# Mutating a minibinder against a Mut7-C RNAse domain protein

The target was a Mut7-C RNAse domain-containing protein from Nitrospirota, or possibly one domain of it: MLGRLARWLRFLGFDTAYSPGINDRSLIRIAREQDRTILTRDTHLVKIKGLKSYLLIVSDDPFQQLLETISTFKLKQFQFLSRCVACNGNLEKVADKSEVKDSVPEYVFLHYDLFRKCADCGKIYWQGTHPKKFREDIREILGDS

The starting design was a 78-residue minibinder: NQQQEERNARNRRRARRLLRDIRRAIEEGDGDEEELQALFNRLFSLHERADEGDPELQRILAAVRRALRELMKQVMQQ

The predicted pose of the binder on its target:
């Protein structure tokens, strides 16, 4: 099972379906219908005739699996925080952060301004930009270019 | 040979610099999308060029991978 790898790939912005417990025939059918590549550690699955688009993952460490996938498919353009890590849904920007006030820890709500919400499952994500923004403001005030 | 050792020395310097940059990003808490993208690109360039028979370079790259994993965990907060 490659659930942790799927979470890492989603974090990097890749559309990554993860279907635990799916049988081999259903997995292959869905991948073919959706024009998806199958990532698997199962050597029996890759022996099934007609399976064209797959990668047999060698490492059992999730971060090494991520590096193996990126290297094999030459994935070089990441879109962080564009995909829900939990359900693979698209993340949408939250225009008014007051909408998430009761959905995030108070510290997060007070210190972050950029929120995204999964259109499918509703999970809330945030991006920590305050320390960098503060440093850039100080640099502008001092007149450095 | 001498050219191989010169490449290995250059790659060790690049790997050490990459490690320093990742550690700085962790300490300052200012890693963003563009910085992570650049750090990944640098790691994969080094991985393509690295002499697997250079144990010092491989040790540095293992440290780089560990540090990058930690930075990613820090950025992947919710």
């Amino acid at each position: 099972m490659l659930g942790r790898l799927a979470r890492w790939l989603r974090f990097l912005g890749f559309d990554t379906a993860y279907s635990p417990g799916i049988n081999d025939r259903s997995l292959i059918r869905i991948a073919r219908e959706q024009d998806r590549t199958i990532l698997t550690r199962d050597t029996h699955l890759v022996k099934i005739k007609g399976l064209k688009s797959y990668l047999l993952i060698v490492s059992d460490d999730p971060f090494q699996q991520l590096l193996e996938t990126i290297s094999t498919f030459k994935l070089k353009q990441f879109q962080f925080l564009s995909r829900c890590v939990a359900c693979n849904g698209n993340l949408e920007k939250v225009a008014d952060k007051s909408e998430v006030k009761d959905s995030v820890p108070e510290y997060v709500f007070l210190h972050y301004d950029l929120f995204r919400k999964c259109a499918d499952c509703g999970k809330i994500y945030w991006q920590g930009t305050h320390p960098k923004k503060f440093r850039e403001d100080i640099r502008e005030i001092l007149g450095d270019s | 040979n001498q050219q191989q050792e010169e490449r290995n020395a250059r790659n060790r310097r690049r790997a050490r610099r990459l490690l320093r940059d990742i550690r700085r990003a962790i300490e300052e808490g200012d890693g963003d999308e563009e910085e992570l993208q650049a750090l990944f690109n640098r790691l994969f360039s080094l991985h393509e060029r690295a002499d697997e028979g250079d144990p010092e370079l491989q040790r540095i790259l293992a440290a780089v991978r560990r540090a990058l994993r930690e930075l990613m965990k820090q950025v992947m907060q919710q």

The site was largely hydrophobic. Target helices supplied W8, F11, L12, F63, L67 and I70, a loop ran through K76, F78 and F80, and a strand carried Y125 and W126. The binder faced this surface with its second and third helices and its C-terminal tail.

All structures and binding outcomes here were predicted by computer, and none was measured in an assay. Each step applied script-chosen mutations to the working design, meaning the best one so far. Residues belong to the binder unless marked as the target's.

## Step 1: M72Y/Q77V

The M72Y/Q77V variant, modelled with the target, was seemingly a weaker binder and was dropped. M72, on helix 3, had nestled against the target's W8, F11 and F63, while Q77 in the tail grazed target Y112 and W126. The variant could not be placed reliably. A rigid tyrosine may have fitted among those rings less easily than flexible methionine, though Q77V could also have contributed.

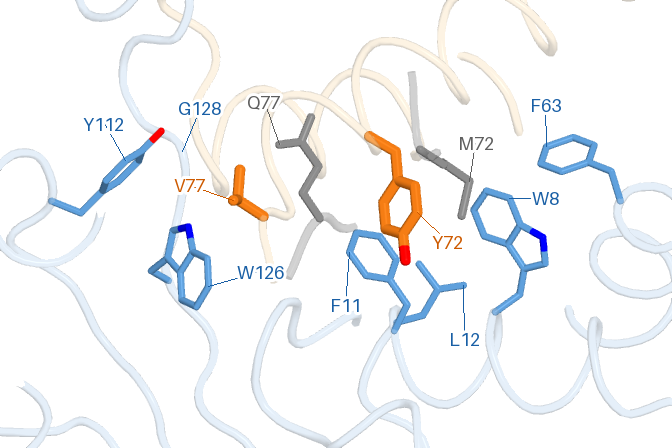
M72Y/Q77V near target W8, F11, F63 and W126, with old side chains in gray, new ones in orange and target residues in blue. Only one of the repeated predictions is pictured each time, with dashes for its possible hydrogen bonds; the text counts only contacts that most of the models share.

## Step 2: E33V/Q78Y

Following E33V/Q78Y, the binder was predicted to bind about as strongly as before, so the starting design stayed. On helix 2, valine kept E33's contact with target F80 and also reached target L81 and Q127. At the tail's tip, Q78 had rested on target Y125, whereas tyrosine only brushed it and neighboring K123. A gain and a loss may have cancelled.

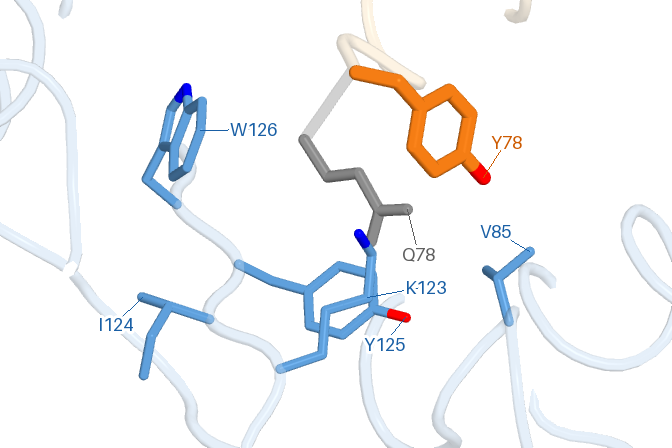
Q78Y beside target K123, Y125 and W126.

## Step 3: Q37V/F40M

In the presence of Q37V/F40M, predicted binding appeared diminished, and the pair was discarded. Both helix 2 residues had leaned on target F78, and Q37 also hydrogen-bonded to the backbone of target K76 and F78. Valine's side chain cannot make such bonds, which may help explain why no dependable pose emerged.

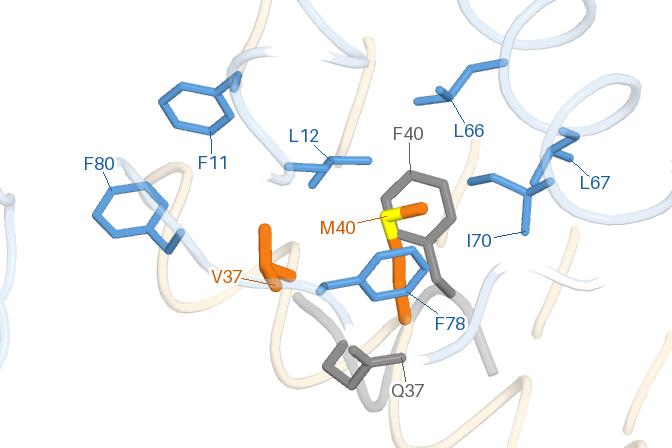
Q37V/F40M with target L12, I70, F78 and F80.

## Step 4: A38E/F40L

The modelled A38E/F40L variant looked like a weaker binder and was set aside. Its position on the target was uncertain. A38 had made no lasting contact, so suspicion fell on the loss of F40's ring against target F78, although the added charge was not tested alone.

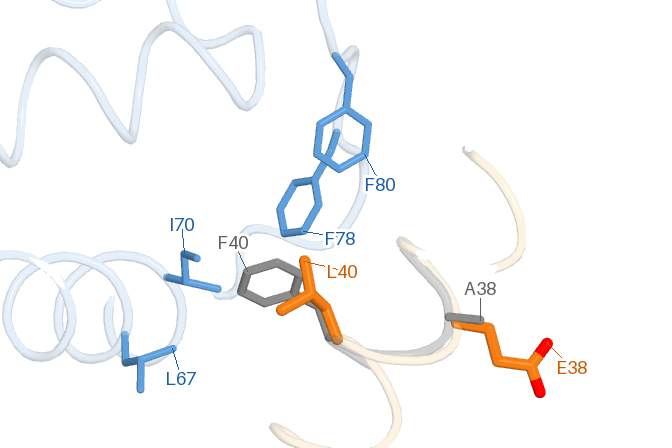
A38E/F40L laid onto the working design's pose, near target I70, F78 and F80.

## Step 5: F44W/M76G

After F44W/M76G, the binder was expected to bind more weakly, and neither mutation was kept. F44 on helix 2 had sat against target L67 and I70, and M76 in the tail against target W8, F11 and V85. No clear complex was predicted. Tryptophan may have crowded the first patch, while glycine left no side chain to cover the second.

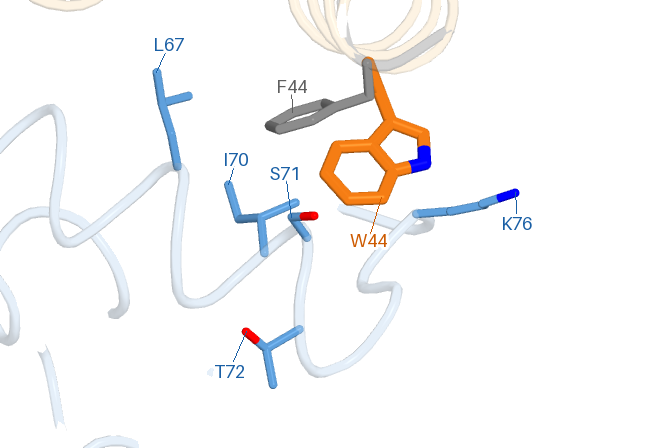
F44W laid onto the working design's pose, near target L67, I70 and S71.

## Step 6: F40M/Q77N

With F40M/Q77N, computed binding appeared essentially unaffected, leaving the starting design in place. M40 preserved the contact with target F78 and added target L12 and F80, suggesting that a flexible hydrophobic chain could stand in for the ring here. The shorter N77 skimmed target W126 but no longer Y112. Elsewhere, D30 met target K132, and E33 hydrogen-bonded to target Q127.

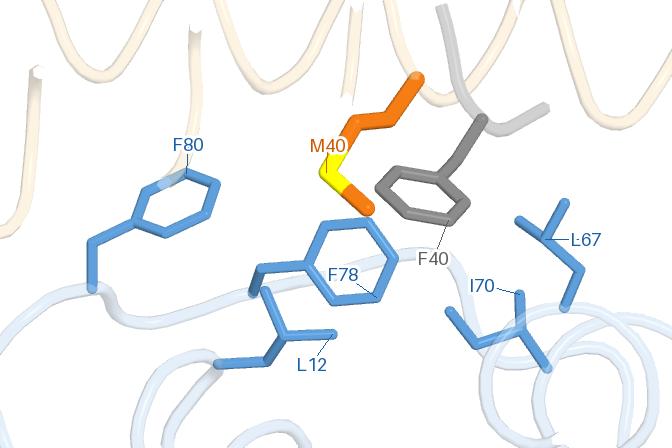
F40M among target L12, F78 and F80.

## Step 7: L68I/M76W

The L68I/M76W variant, modelled in the complex, was seemingly a far stronger binder and became the working design. W76 kept methionine's contacts with target F11 and V85, left target W8, and spread over target L81, L91 and Y125. On helix 3, I68 traded leucine's packing against target F63 for a light touch on target W8.

The binder also shifted, bringing F40 onto target W8 and F11 and Q37 onto target Q77, while E33 left target F80 and M72 left target F63. Either the broad indole ring or the new seating could have supplied the gain.

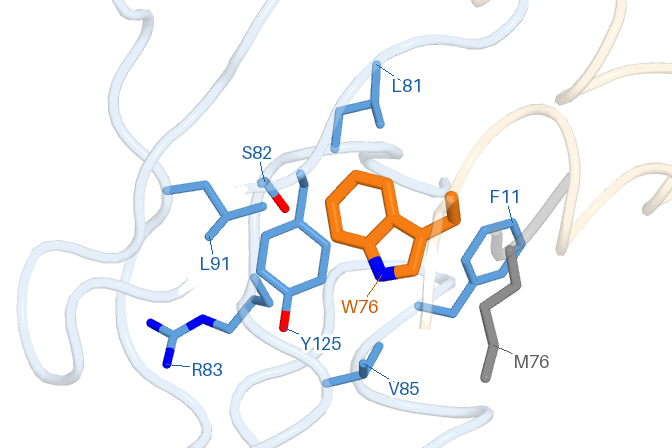
M76W among target F11, L81, V85, L91 and Y125.

## Step 8: F44R/E48H

Following F44R/E48H, the binder was predicted to bind far more weakly, and the pair was rejected. By now F44 lay among the target's L12, L66, L67, I70 and F78, and E48, a turn further along, hydrogen-bonded to target S71. The variant had no convincing pose. Burying arginine's charge in that oily pocket was probably costly, and histidine may have forfeited the hydrogen bond.

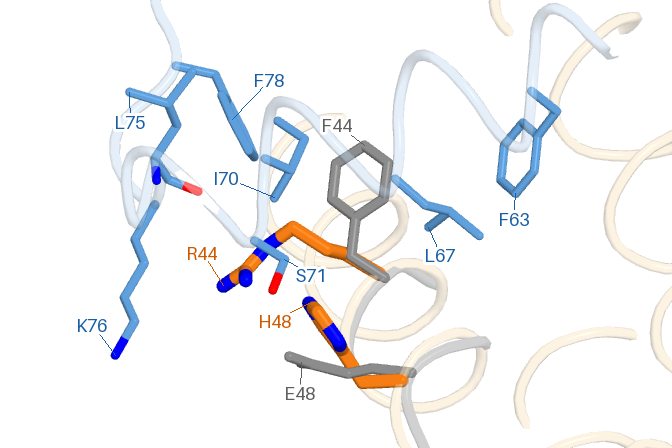
F44R/E48H laid onto the working design's pose, near target L67, I70, S71 and F78.

## Step 9: G31S/W76M

In the presence of G31S/W76M, predicted binding appeared enhanced, and this became the working design. The restored methionine held all of tryptophan's target partners except L91. Position 31, in the loop before helix 2, had no persistent contact as glycine or serine, so the contacts did not explain the gain. Tryptophan was evidently dispensable, since only G31S/L68I now separated the design from the start.

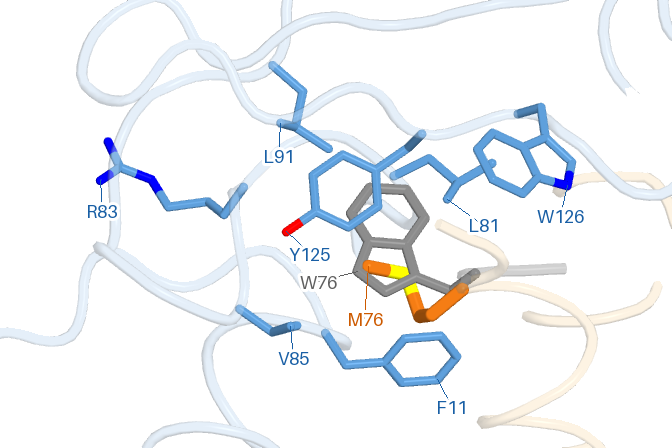
W76M among target F11, L81, V85, L91 and Y125.

## Step 10: E33M/R66S

The modelled E33M/R66S variant seemed a much weaker binder and was dropped. E33 had hovered at the edge of target F78, Q79 and F80, but M33 lay against target R7, W8, F11 and V85 in a different binding arrangement. Position 66 on helix 3 had no steady partner either way. The added hydrophobic side chain may have encouraged a competing orientation.

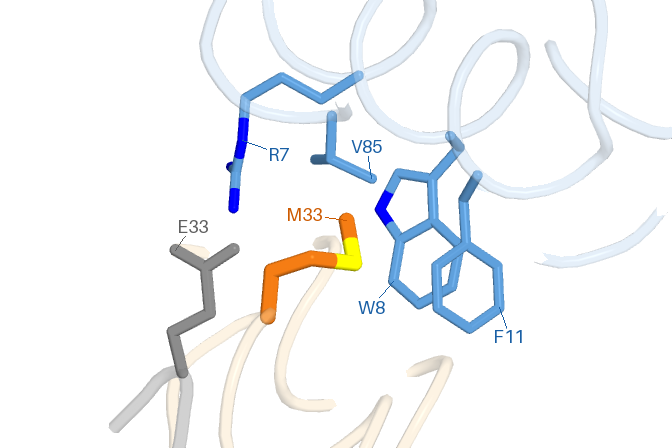
E33M near target R7, W8, F11 and V85, with the old binder laid onto the new pose.

## Step 11: E27D/N41E

After E27D/N41E, the binder was expected to bind much as before, and the working design stood. Position 27 on helix 1 remained off the interface. On helix 2, N41 had lightly touched target K76 and F78, and glutamate grazed only the lysine, forming no salt bridge despite their opposite charges.

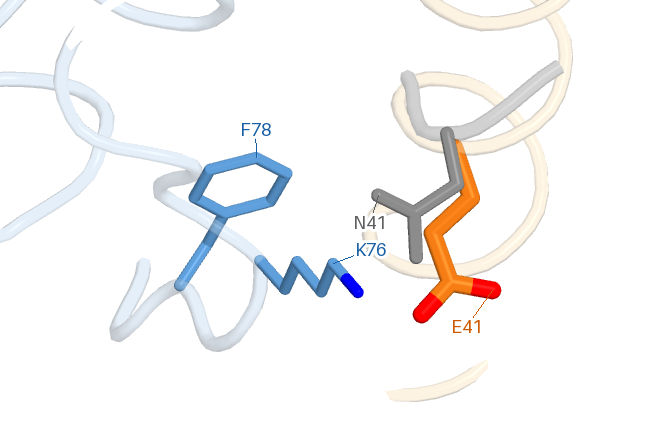
N41E beside target K76 and F78.

## Step 12: Q37V/F40M

With Q37V/F40M applied to the newer working design, computed binding appeared sharply diminished, and the pair was again discarded. Q37 had still been bonding to the target loop's backbone, while F40 had been surrounded by target W8, F11, L12, F78 and F80. No trustworthy pose remained, plausibly because a polar anchor and an aromatic one were altered together.

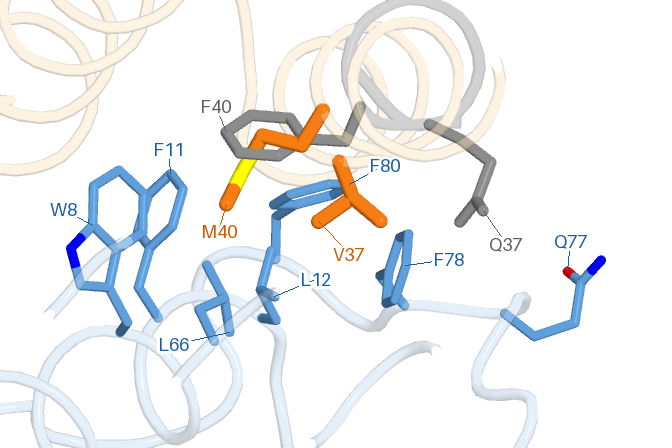
Q37V/F40M laid onto the working design's pose, near target W8, F11, F78 and F80.

## Step 13: D30K/F44W

The D30K/F44W variant was, as modelled, a far weaker binder and was not kept. W44 reached only target I70 and S71, giving up most of phenylalanine's pocket as though it were too bulky. K30 lost aspartate's faint touch on target T129. As the binder shifted, S31 bonded to the backbone of target G128 and E33 regained target F80, but H47 left target F63 and Q77 lost its backbone hydrogen bond with target W126.

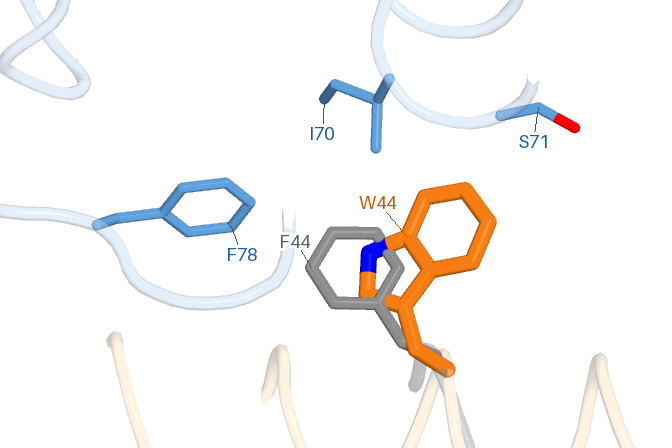
F44W near target I70, S71 and F78, with the old binder laid onto the new pose.

## Step 14: F40L/Q77I

Following F40L/Q77I, the binder was predicted to bind much more weakly, so the working design stayed. Q77 had lain against target W126, paired with its backbone, and hydrogen-bonded to target Y112. Isoleucine lacks glutamine's polar tip, and leucine lacks the ring that F40 set into the target's aromatic cluster. Either loss could explain why the variant had no well-defined placement.

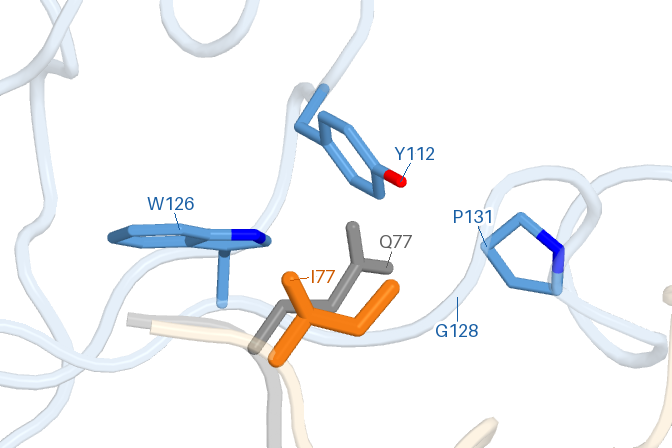
Q77I beside target Y112, W126 and G128.

## Step 15: F40M/R66K

In the presence of F40M/R66K, predicted binding appeared greatly diminished, and the variant, whose pose was unresolved, was dropped. R66K conserved the charge at a position without steady contacts, making F40M the likelier cause. Methionine had been tolerated in step 6, so the ring may have mattered more once position 40 also faced target W8 and F11.

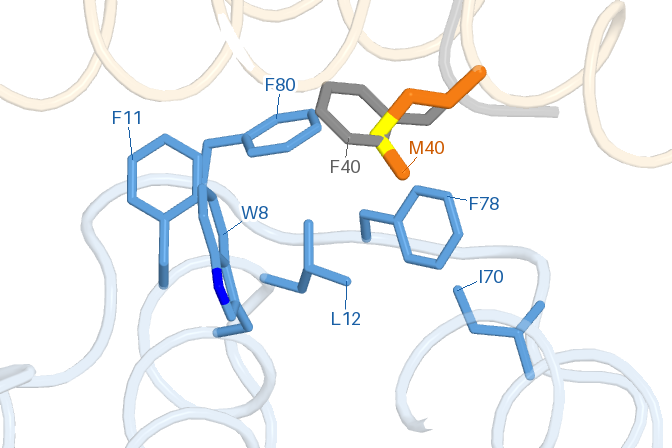
F40M among target W8, F11, L12, F78 and F80.

## Step 16: Q37Y/N41L

The modelled Q37Y/N41L variant was seemingly a far weaker binder and was rejected. Both original amides had faced target K76 and F78. The variant docked differently, with Y37 on target F11 and V85 and L41 on target F80 and W126. Losing Q37's bonds to the target backbone may have freed helix 2 to settle on other hydrophobic patches.

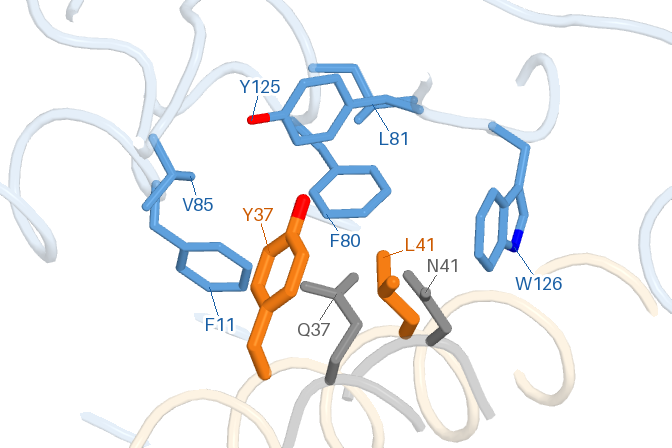
Q37Y/N41L near target F11, F80, V85 and W126, with the old binder laid onto the new pose.

## Step 17: Q37I/N41Q

After Q37I/N41Q, the binder was expected to bind far more weakly, and the pair was set aside. These positions again abandoned target K76 and F78, with I37 moving to target F11 and V85 and Q41 to target F80 and W126. Keeping an amide at 41 did not prevent the move, which pointed toward the loss of Q37 as the shared cause.

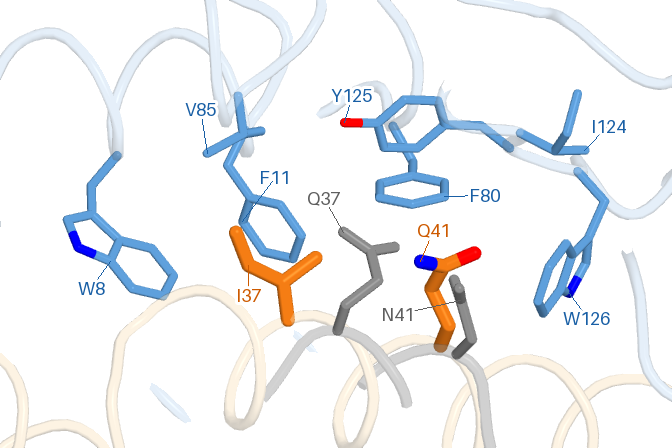
Q37I/N41Q near target F11, F80, V85 and W126, with the old binder laid onto the new pose.

## Step 18: E28S/D30S

With E28S/D30S, computed binding appeared enhanced, and both mutations were carried forward. E28 on helix 1 had brushed target T129 and H130, and D30 in the following loop had brushed the same threonine. Neither serine made a stable contact, though E33 settled back onto target F80. Trimming negative charge from this acidic stretch may have helped, but the contacts gave no firm explanation.

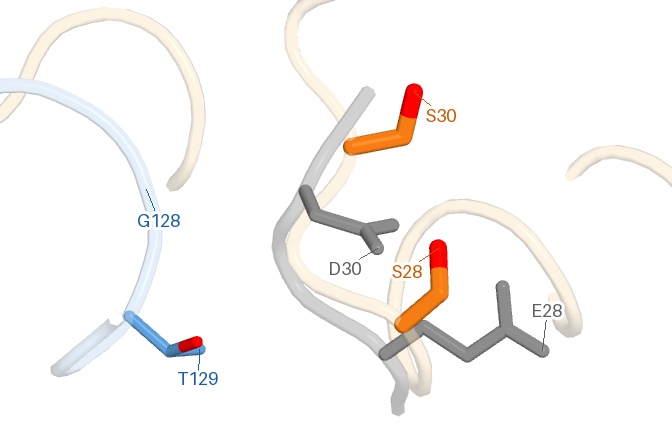
E28S/D30S near target G128 and T129.

## Step 19: F44I/Q78E

The F44I/Q78E variant, modelled with the target, seemed a much weaker binder and was discarded. Of phenylalanine's pocket, I44 retained only target I70 and F78. E78 exchanged glutamine's packing on target K123 and Y125 for a salt bridge with target R7.

The binder slid, so that I68 met target F63, M76 met target W8, and Q77 gained a hydrogen bond to the backbone of target W126. However, F40 left target W8 and F11, and N41 lost a bond to the backbone of target K76. The new contacts apparently could not make up for poorer packing at the center.

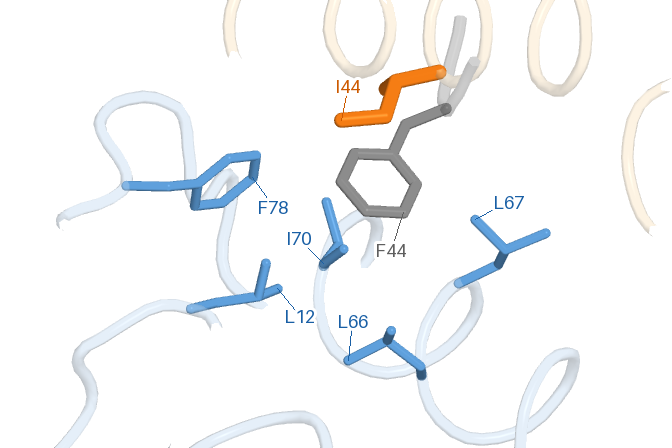
F44I among target L12, L66, L67, I70 and F78.

## The resulting design

The best design overall carried E28S/D30S/G31S/L68I and was predicted to bind far better than the start: NQQQEERNARNRRRARRLLRDIRRAIESGSSDEEELQALFNRLFSLHERADEGDPELQRILAAVRRAIRELMKQVMQQ

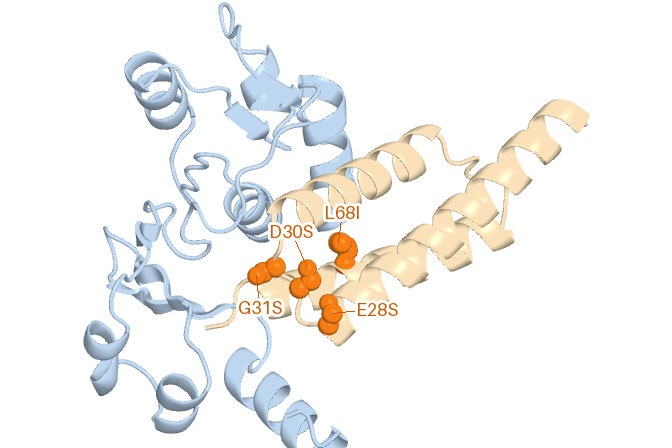
The whole complex, with the target in pale blue, the binder in pale orange and the E28S/D30S/G31S/L68I side chains as orange spheres.

## What this target wants from a binder

The predictions favored two phenylalanines on helix 2, with F40 against target W8, F11, L12, F78 and F80, and F44 against target L12, L66, L67, I70 and F78. Beside them, the amides of Q37 and N41 bonded to the target loop's backbone. Q37 seemed the more important, since every variant that replaced it fared worse.

Helix 3 and the tail supplied hydrophobic cover, with M72, V75 and M76 gathered around target F11, and position 76 accepted either methionine or tryptophan. Beyond that patch, Q74 and Q77 paired with the backbone of target G128 and W126, respectively, and Q77 also bonded to target Y112. The favored design had serines at 28, 30 and 31 and isoleucine at 68, although none was a main contact or was tested alone.

The predictions disfavored variants with a charged, bulkier or branched residue at 44, a hydrophobic one at 37, or leucine at 40, where methionine was also risky. Tyrosine at 72, glycine at 76 and methionine at 33 each appeared in one losing pair, so those warnings were more tentative. Overall, the predictions favored preserving helix 2's aromatic core and its hydrogen bonds to the target backbone while adjusting the residues around them.